The target is DOPA 4,5-dioxygenase from Acinetobacter: MNSRCQSMQYHAHIFFDLEDEQEIICLREHLLHIFPKRIFVGRLLNRAVGPLPKPMFQLEYENVDADYVHQMLSQECLGFSVLIHPILDHEIEAHTTYATWLGVPLELYLDKL

The starting binder is a nanobody (VHH), numbered sequentially along its chain: EVQLVESGGGLVQAGGSLRLSCAASGSDLARSANRWYRQAPGKQRELVASIGFPGLIFYVDSVKGRFTISRDNAENTLYLQMNSLKPEDTAVYYCWDVSLERPRESYWGQGTQVTVSS

The predicted pose of the binder on its target:
Amino acid sequence: MNSRCQSMQYHAHIFFDLEDEQEIICLREHLLHIFPKRIFVGRLLNRAVGPLPKPMFQLEYENVDADYVHQMLSQECLGFSVLIHPILDHEIEAHTTYATWLGVPLELYLDKL
Amino acid sequence: EVQLVESGGGLVQAGGSLRLSCAASGSDLARSANRWYRQAPGKQRELVASIGFPGLIFYVDSVKGRFTISRDNAENTLYLQMNSLKPEDTAVYYCWDVSLERPRESYWGQGTQVTVSS
Repeated sequence: MNSRCQSMQYHAHIFFDLEDEQEIICLREHLLHIFPKRIFVGRLLNRAVGPLPKPMFQLEYENVDADYVHQMLSQECLGFSVLIHPILDHEIEAHTTYATWLGVPLELYLDKL
Repeated sequence: EVQLVESGGGLVQAGGSLRLSCAASGSDLARSANRWYRQAPGKQRELVASIGFPGLIFYVDSVKGRFTISRDNAENTLYLQMNSLKPEDTAVYYCWDVSLERPRESYWGQGTQVTVSS
């Protein structure tokens, strides 16, 4: 039996408007403090990149942490749009069918996946 | 329905103080994220301070040490205590609310004018 069958990975993208950048810097530092180091917290990107339509930072984590991360994001990121998706070979389905939005959903640039 | 009503604005001399209130109905501020924004004439609206859920507090640099955001859960009211006011603080101040129960819906007050004379 291959133990890797249980290692589904997730990304979460926390989107923001530039007018709120100072607040999001504080929020990111807070998340860095409260999450264990196995939950990766990426740096801010202050422009749209690839399929992502707005500035954001991302989290990367394993399925074992997914319930904890998703609950914490629903509280700590209240007032921001958050895209949560698994990492799958079929990227369009990962970002659509299998994705979850916290807050207001955004339209992705799917042609850039 | 959610309603936010700001009060406490007015005319004050530089160096003075004001306390803004935002009374909420239809939303439980104890289970919300809240912000104060301000907008000066001819400028874009800017964030001033926030208190998140469960309670992370943030201030923009220009008001740190002078302004204090707080909530009174019994009165369901958001506050902004503004000390050492400067003419640059002259603006309409707006409160903002998003609740855990309706996380995709944000609400704004109508605003209260703050004018700081030099």

All structures and binding effects described here are predictions; none has been measured.

With arginine in place of Ser50, in the binder's CDR2, the model predicts improved binding. Serine hydrogen-bonds to target Glu23. Arginine lies against that glutamate, forms a salt bridge with it and also hydrogen-bonds to the backbone of target Leu78. Its charge and reach apparently outweigh the loss of a salt bridge between binder Arg35 and target Asp20. This candidate becomes the parent, the design on which further changes are made.

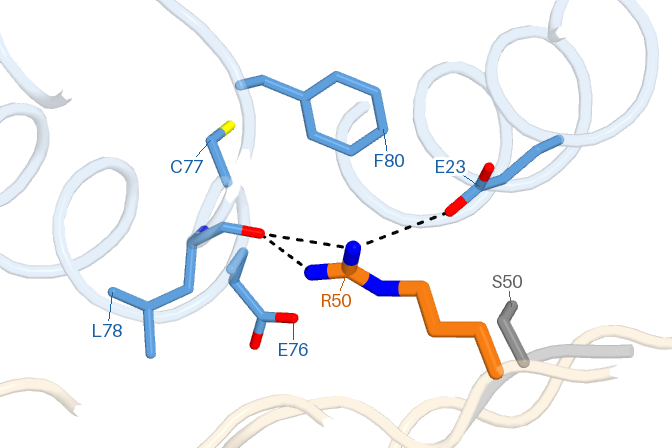
Arginine (orange) in place of Ser50 (gray), with target Glu23, Glu76, Cys77, Leu78 and Phe80 (blue). Only one of the repeated predictions is pictured each time, with dashes for its possible hydrogen bonds; some don't hold up in repeat predictions, and the text doesn't count them.

Introduced together into the parent, leucine in place of Phe53, asparagine in place of Ser99 and isoleucine in place of Leu100 boost predicted binding. In CDR2, residue 53 shifts its packing from target Gln75 to Leu78. In CDR3, Ile100 rests against both, which Leu100 only grazes, while residue 99 stays marginal. A closer nonpolar fit may be responsible, although no single change can be credited. All three are carried forward.

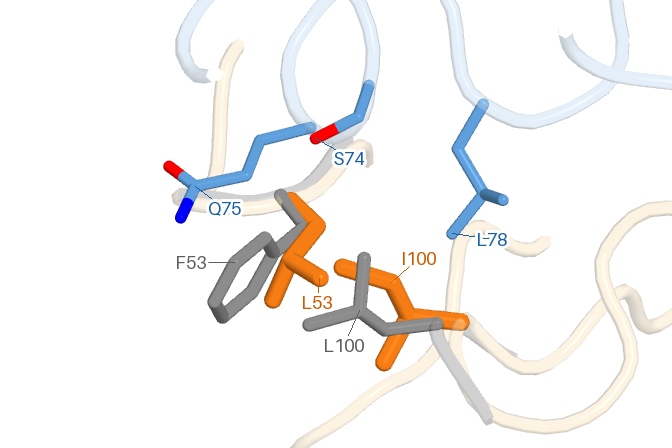
Leucine in place of Phe53 and isoleucine in place of Leu100, with target Ser74, Gln75 and Leu78.

The computed verdict on aspartate in place of Leu53, phenylalanine in place of Pro54 and aspartate in place of Pro103 is much worse binding. In the parent, Leu53 packs against target Leu78 and both prolines merely skim the target; the candidate cannot be placed reliably. A carboxylate beside Leu78 could be costly, but its effect is not isolated.

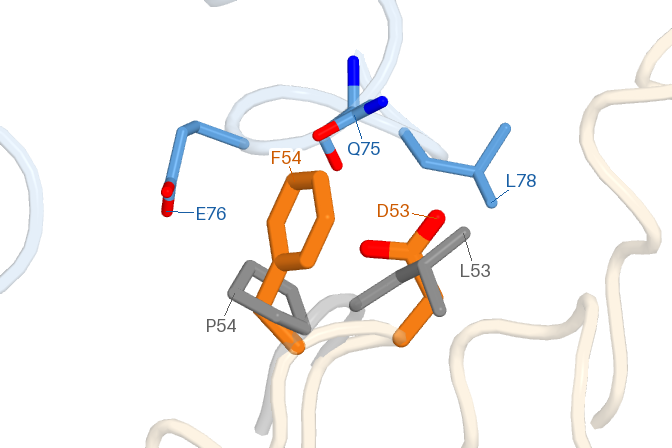
Phenylalanine in place of Pro54 and aspartate in place of Leu53, overlaid on the parent's pose, with target Gln75, Glu76 and Leu78.

In the candidate with leucine in place of Arg104, modelled binding is far weaker than in the parent. This CDR3 arginine hydrogen-bonds to the backbone of target Trp101 and Gly103 and lies along Gly103, Val104 and Pro105. Leucine retains only the packing against Gly103 and Val104. Its shorter side chain cannot donate hydrogen bonds, which probably explains the loss.

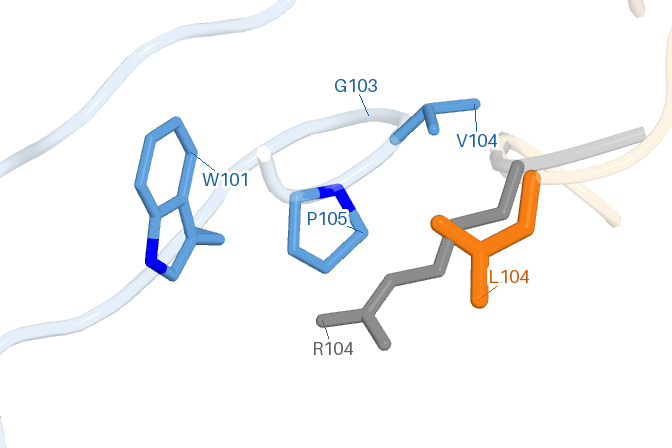
Leucine in place of Arg104, with target Trp101, Gly103, Val104 and Pro105.

For this binder, leucine in place of Arg50 is predicted to hinder binding severely. No dependable pose emerges. Leucine can reproduce neither the salt bridge to target Glu23 nor the hydrogen bond to the Leu78 backbone, suggesting that this acidic site needs a polar partner.

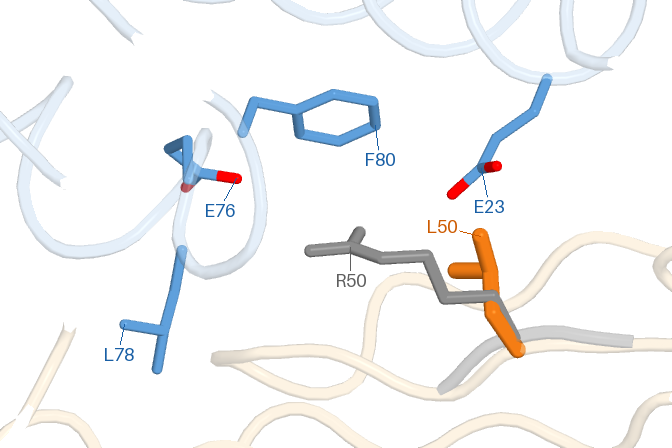
Leucine in place of Arg50, overlaid on the parent's pose, with target Glu23, Glu76, Leu78 and Phe80.

The candidate with proline in place of Asn99 behaves in the model as a badly compromised binder. Either residue only brushes target Leu78, so direct contacts do not explain the result. However, binder Leu53 loses its packing against Leu78. Proline restricts the backbone and may reshape CDR3 enough to disturb CDR2.

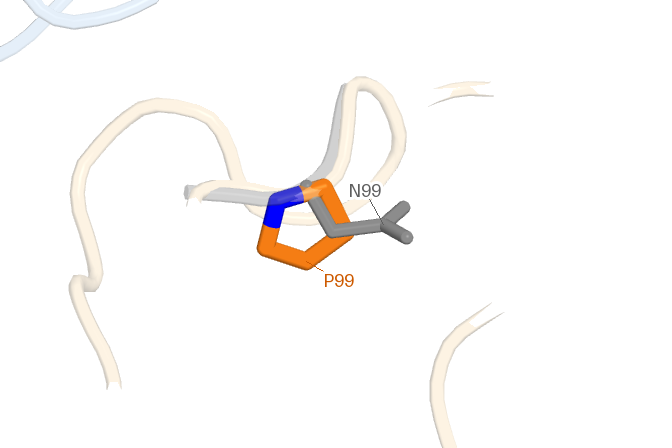
Proline in place of Asn99, with no target residue near enough to be drawn.

For serine in place of Leu56, the model predicts impaired binding. The CDR2 leucine sits against target His30, whereas serine makes only glancing contact with Glu76. A small polar side chain seems unable to cover this part of the target helix.

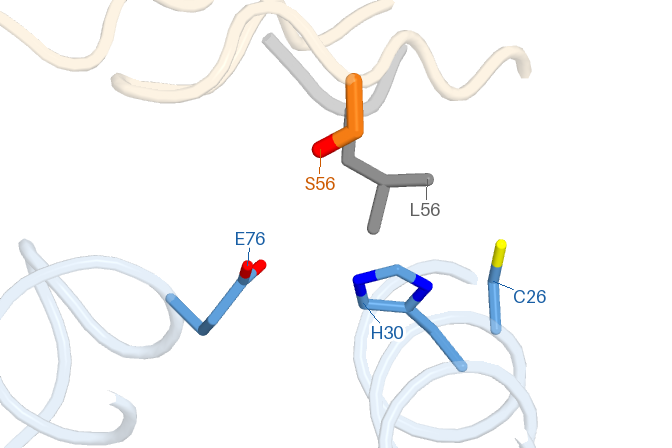
Serine in place of Leu56, with target Cys26, His30 and Glu76.

Swapped into the parent, leucine in place of Pro54 strengthens predicted binding. Proline scarcely reaches target Glu76, whereas leucine packs against both Gln75 and Glu76, and neighbouring binder Leu53 gains contact with Gln75. Even polar residues offer nonpolar methylene groups, which leucine plausibly covers. The change is kept.

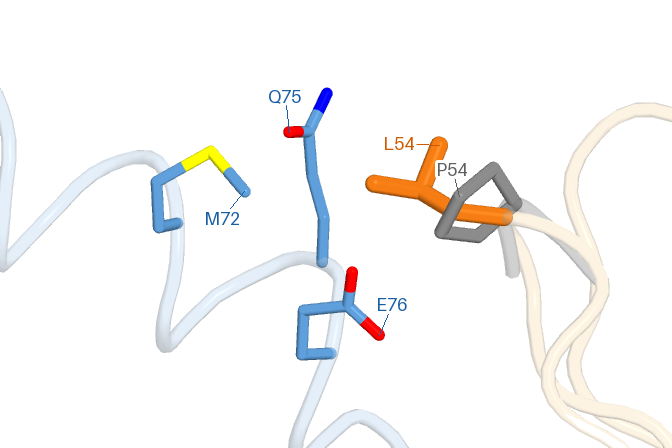
Leucine in place of Pro54, with target Met72, Gln75 and Glu76.

The predicted verdict on lysine in place of Arg50 is worse binding. In this comparison both residues pack against target Glu23 and form a salt bridge with it, so these contacts do not account for the difference. Arginine's broad guanidinium group may offer better hydrogen-bonding geometry than lysine's single amine.

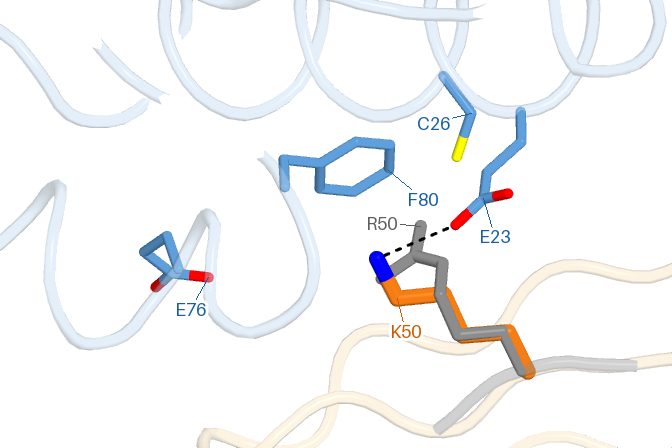
Lysine in place of Arg50, with target Glu23, Cys26, Glu76 and Phe80.

With phenylalanine in place of Leu29, computed binding is about as strong as in the parent. Neither side chain at this CDR1 position makes lasting contact with the target, consistent with the neutral result. The parent retains Leu29.

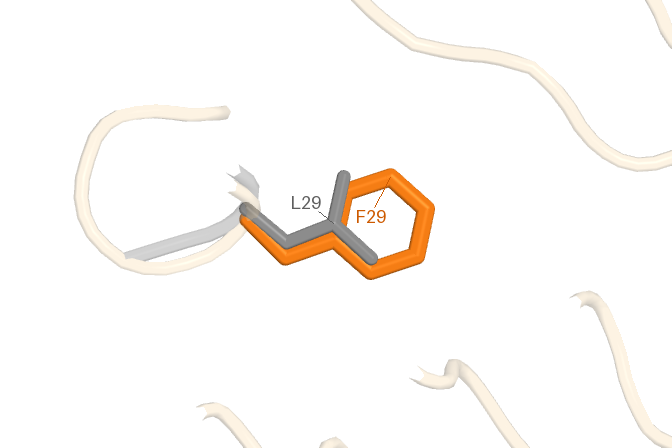
Phenylalanine in place of Leu29, with no target residue close enough to show.

In this binder, glutamine in place of Leu56, histidine in place of Phe58 and valine in place of Ile100 are expected to hinder binding greatly. The parent's Leu56 and Phe58 together cover target Gln22, Glu23, Cys26, Leu27 and His30, while Ile100 meets Gln75 and Leu78. The candidate adopts a different pose: Gln56 hydrogen-bonds to target Asp20, His58 lies against Leu78 and Gly79, and Val100 grazes Gln22. Reduced hydrophobic bulk may undermine the original arrangement.

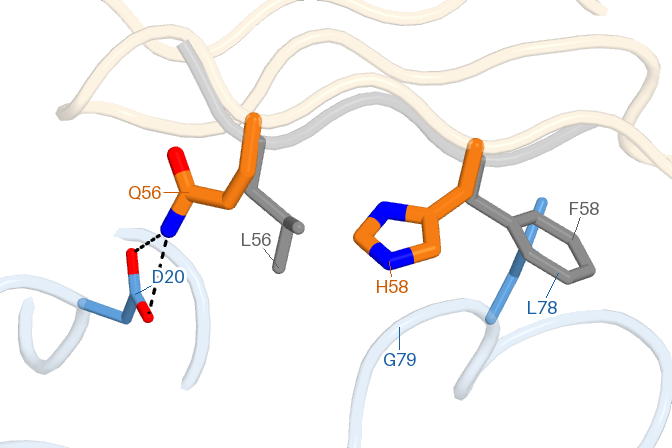
Histidine in place of Phe58 and glutamine in place of Leu56, with the parent overlaid on the new pose beside target Asp20, Leu78 and Gly79.

The candidate with glutamine in place of Arg50, leucine in place of Phe58 and leucine in place of Ile100 is modelled as a far poorer binder. Its placement is uncertain. It lacks both the charge that Arg50 presents to target Glu23 and the ring covering Gln22, Glu23 and Cys26, though any of the three changes could contribute.

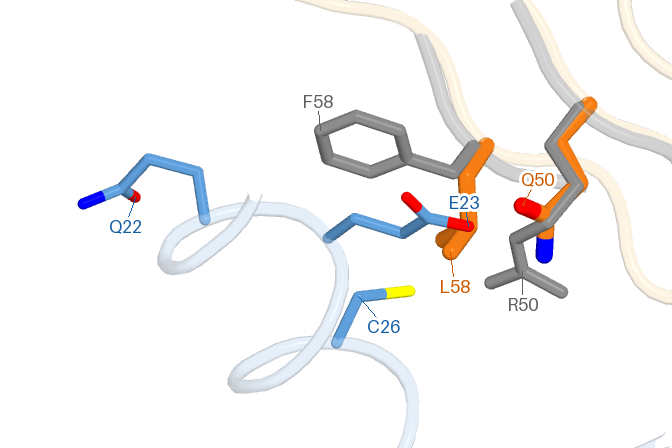
Leucine in place of Phe58 and glutamine in place of Arg50, overlaid on the parent's pose, with target Gln22, Glu23 and Cys26.

For isoleucine in place of Arg35, tryptophan in place of Asn99 and methionine in place of Ile100, the model returns sharply impaired binding. No reliable complex results. Arg35, in CDR1, forms its own salt bridge with target Glu23, which isoleucine cannot make. That loss may matter, as may the altered CDR3 side chains near target Leu78.

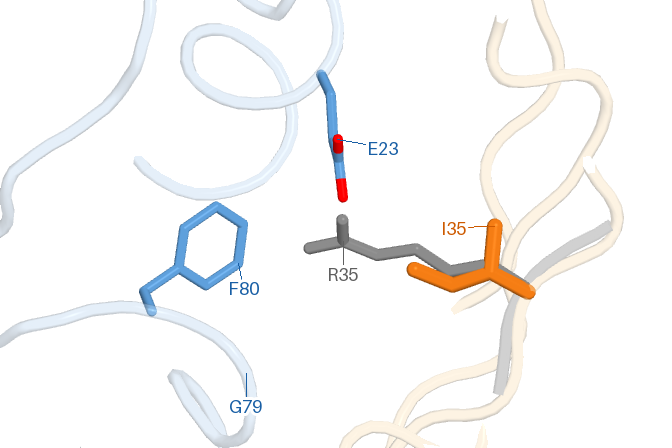
Isoleucine in place of Arg35, overlaid on the parent's pose, with target Glu23, Gly79 and Phe80.

Placed in the parent, serine in place of Ala33, glycine in place of Arg50 and tyrosine in place of Phe58 greatly weaken predicted binding. The pose is unresolved. Glycine removes a salt bridge to target Glu23, a plausible cause given the other results at position 50. The accompanying changes add hydroxyls where Ala33 meets target Leu78 and Phe58 meets the Glu23 helix, with unknown individual effects.

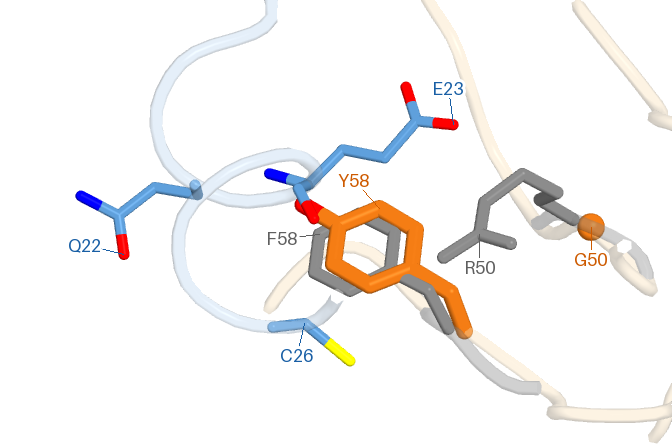
Tyrosine in place of Phe58 and glycine in place of Arg50, overlaid on the parent's pose, with target Gln22, Glu23 and Cys26.

The modelled verdict on isoleucine in place of Leu56 is weaker binding. Leucine here contacts target Cys26, Leu27 and His30; isoleucine keeps only His30. Because the two are isomers, shape is the likely cause, with branching next to the backbone fitting this helix less well.

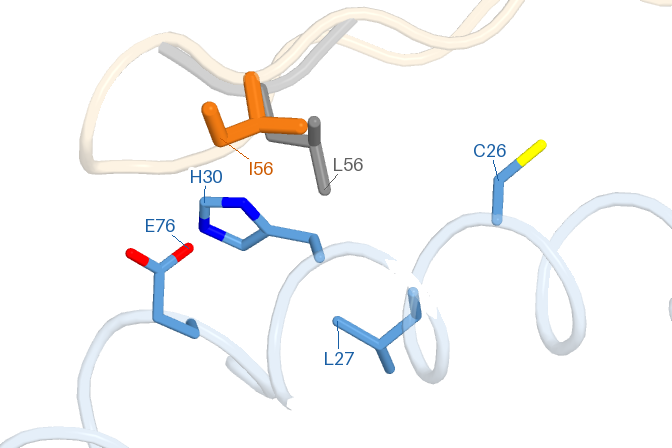
Isoleucine in place of Leu56, with target Cys26, Leu27, His30 and Glu76.

In the candidate with phenylalanine in place of Gly52, predicted binding is stronger than in the parent. Glycine makes no persistent contact, whereas the new CDR2 ring packs against target Leu27 and Glu76, apparently filling space between two helices. Binder Leu54 gains contact with target Met72 and a backbone hydrogen bond to Glu76, and binder Trp96 settles against Gly79, although Leu56 loses target Leu27. This candidate becomes the parent.

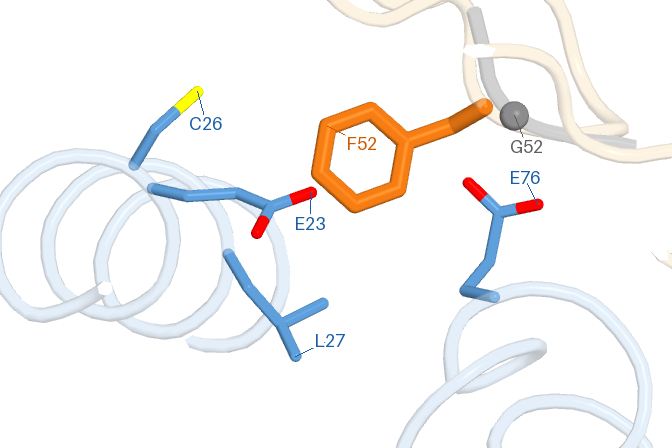
Phenylalanine in place of Gly52, with target Glu23, Cys26, Leu27 and Glu76.

For this binder, asparagine in place of Leu54, histidine in place of Phe58 and aspartate in place of Pro103 are computed to hinder binding severely. The model finds no trustworthy pose. In the parent, Leu54 covers target Met72, Gln75 and Glu76, Phe58 covers Gln22, Glu23 and Cys26, and Pro103 is peripheral. Greater polarity at the two packing positions may be responsible, but a cost from the aspartate cannot be excluded.

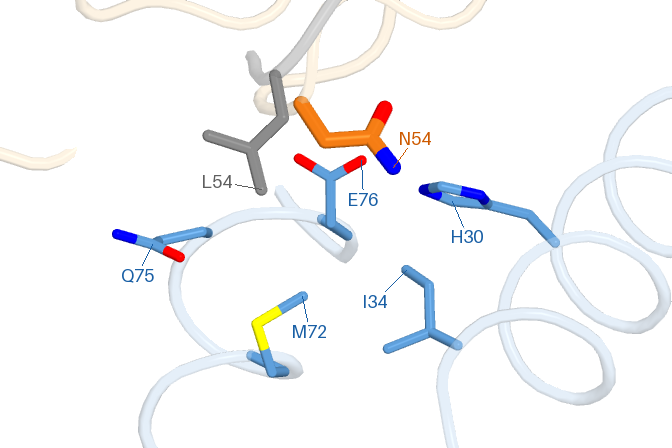
Asparagine in place of Leu54, overlaid on the parent's pose, with target His30, Ile34, Met72, Gln75 and Glu76.

The best design carries Arg50, Phe52, Leu53, Leu54, Asn99 and Ile100, has a confidently modelled interface and is predicted to bind far better than the starting nanobody: EVQLVESGGGLVQAGGSLRLSCAASGSDLARSANRWYRQAPGKQRELVARIFLLGLIFYVDSVKGRFTISRDNAENTLYLQMNSLKPEDTAVYYCWDVNIERPRESYWGQGTQVTVSS

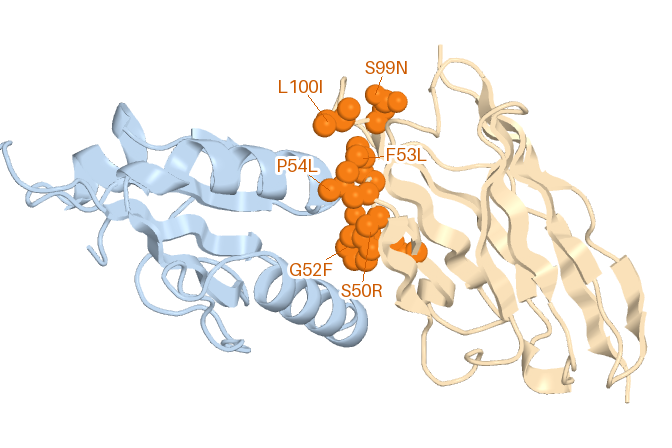
The final complex, with the target in pale blue, the binder in pale orange and side chains that differ from the start as orange spheres.

Against this target, the predictions favor positive charge at Glu23, surrounded by close nonpolar packing. Binder Arg50 and Arg35 supply that charge, and at position 50 arginine outperforms serine, lysine and leucine. Arginine is also preferred to leucine at binder position 104, where it hydrogen-bonds to the backbone of the target's Gly103 loop.

CDR2 carries much of the packing and favors large hydrophobic side chains: Phe52 against target Leu27 and Glu76, Leu54 against Met72, Gln75 and Glu76, and Leu56 against Cys26 and His30. Binder Phe58 also covers the Glu23 helix, while Ala33, Leu53, Val98 and Ile100 surround target Gln75 and Leu78, although none of these is tested alone.

The predictions argue against removing the arginines at 50 and 104, placing a small polar or β-branched residue at 56, or introducing proline at 99. Combinations that put polar or acidic side chains at the CDR2 packing positions are also consistently disfavored.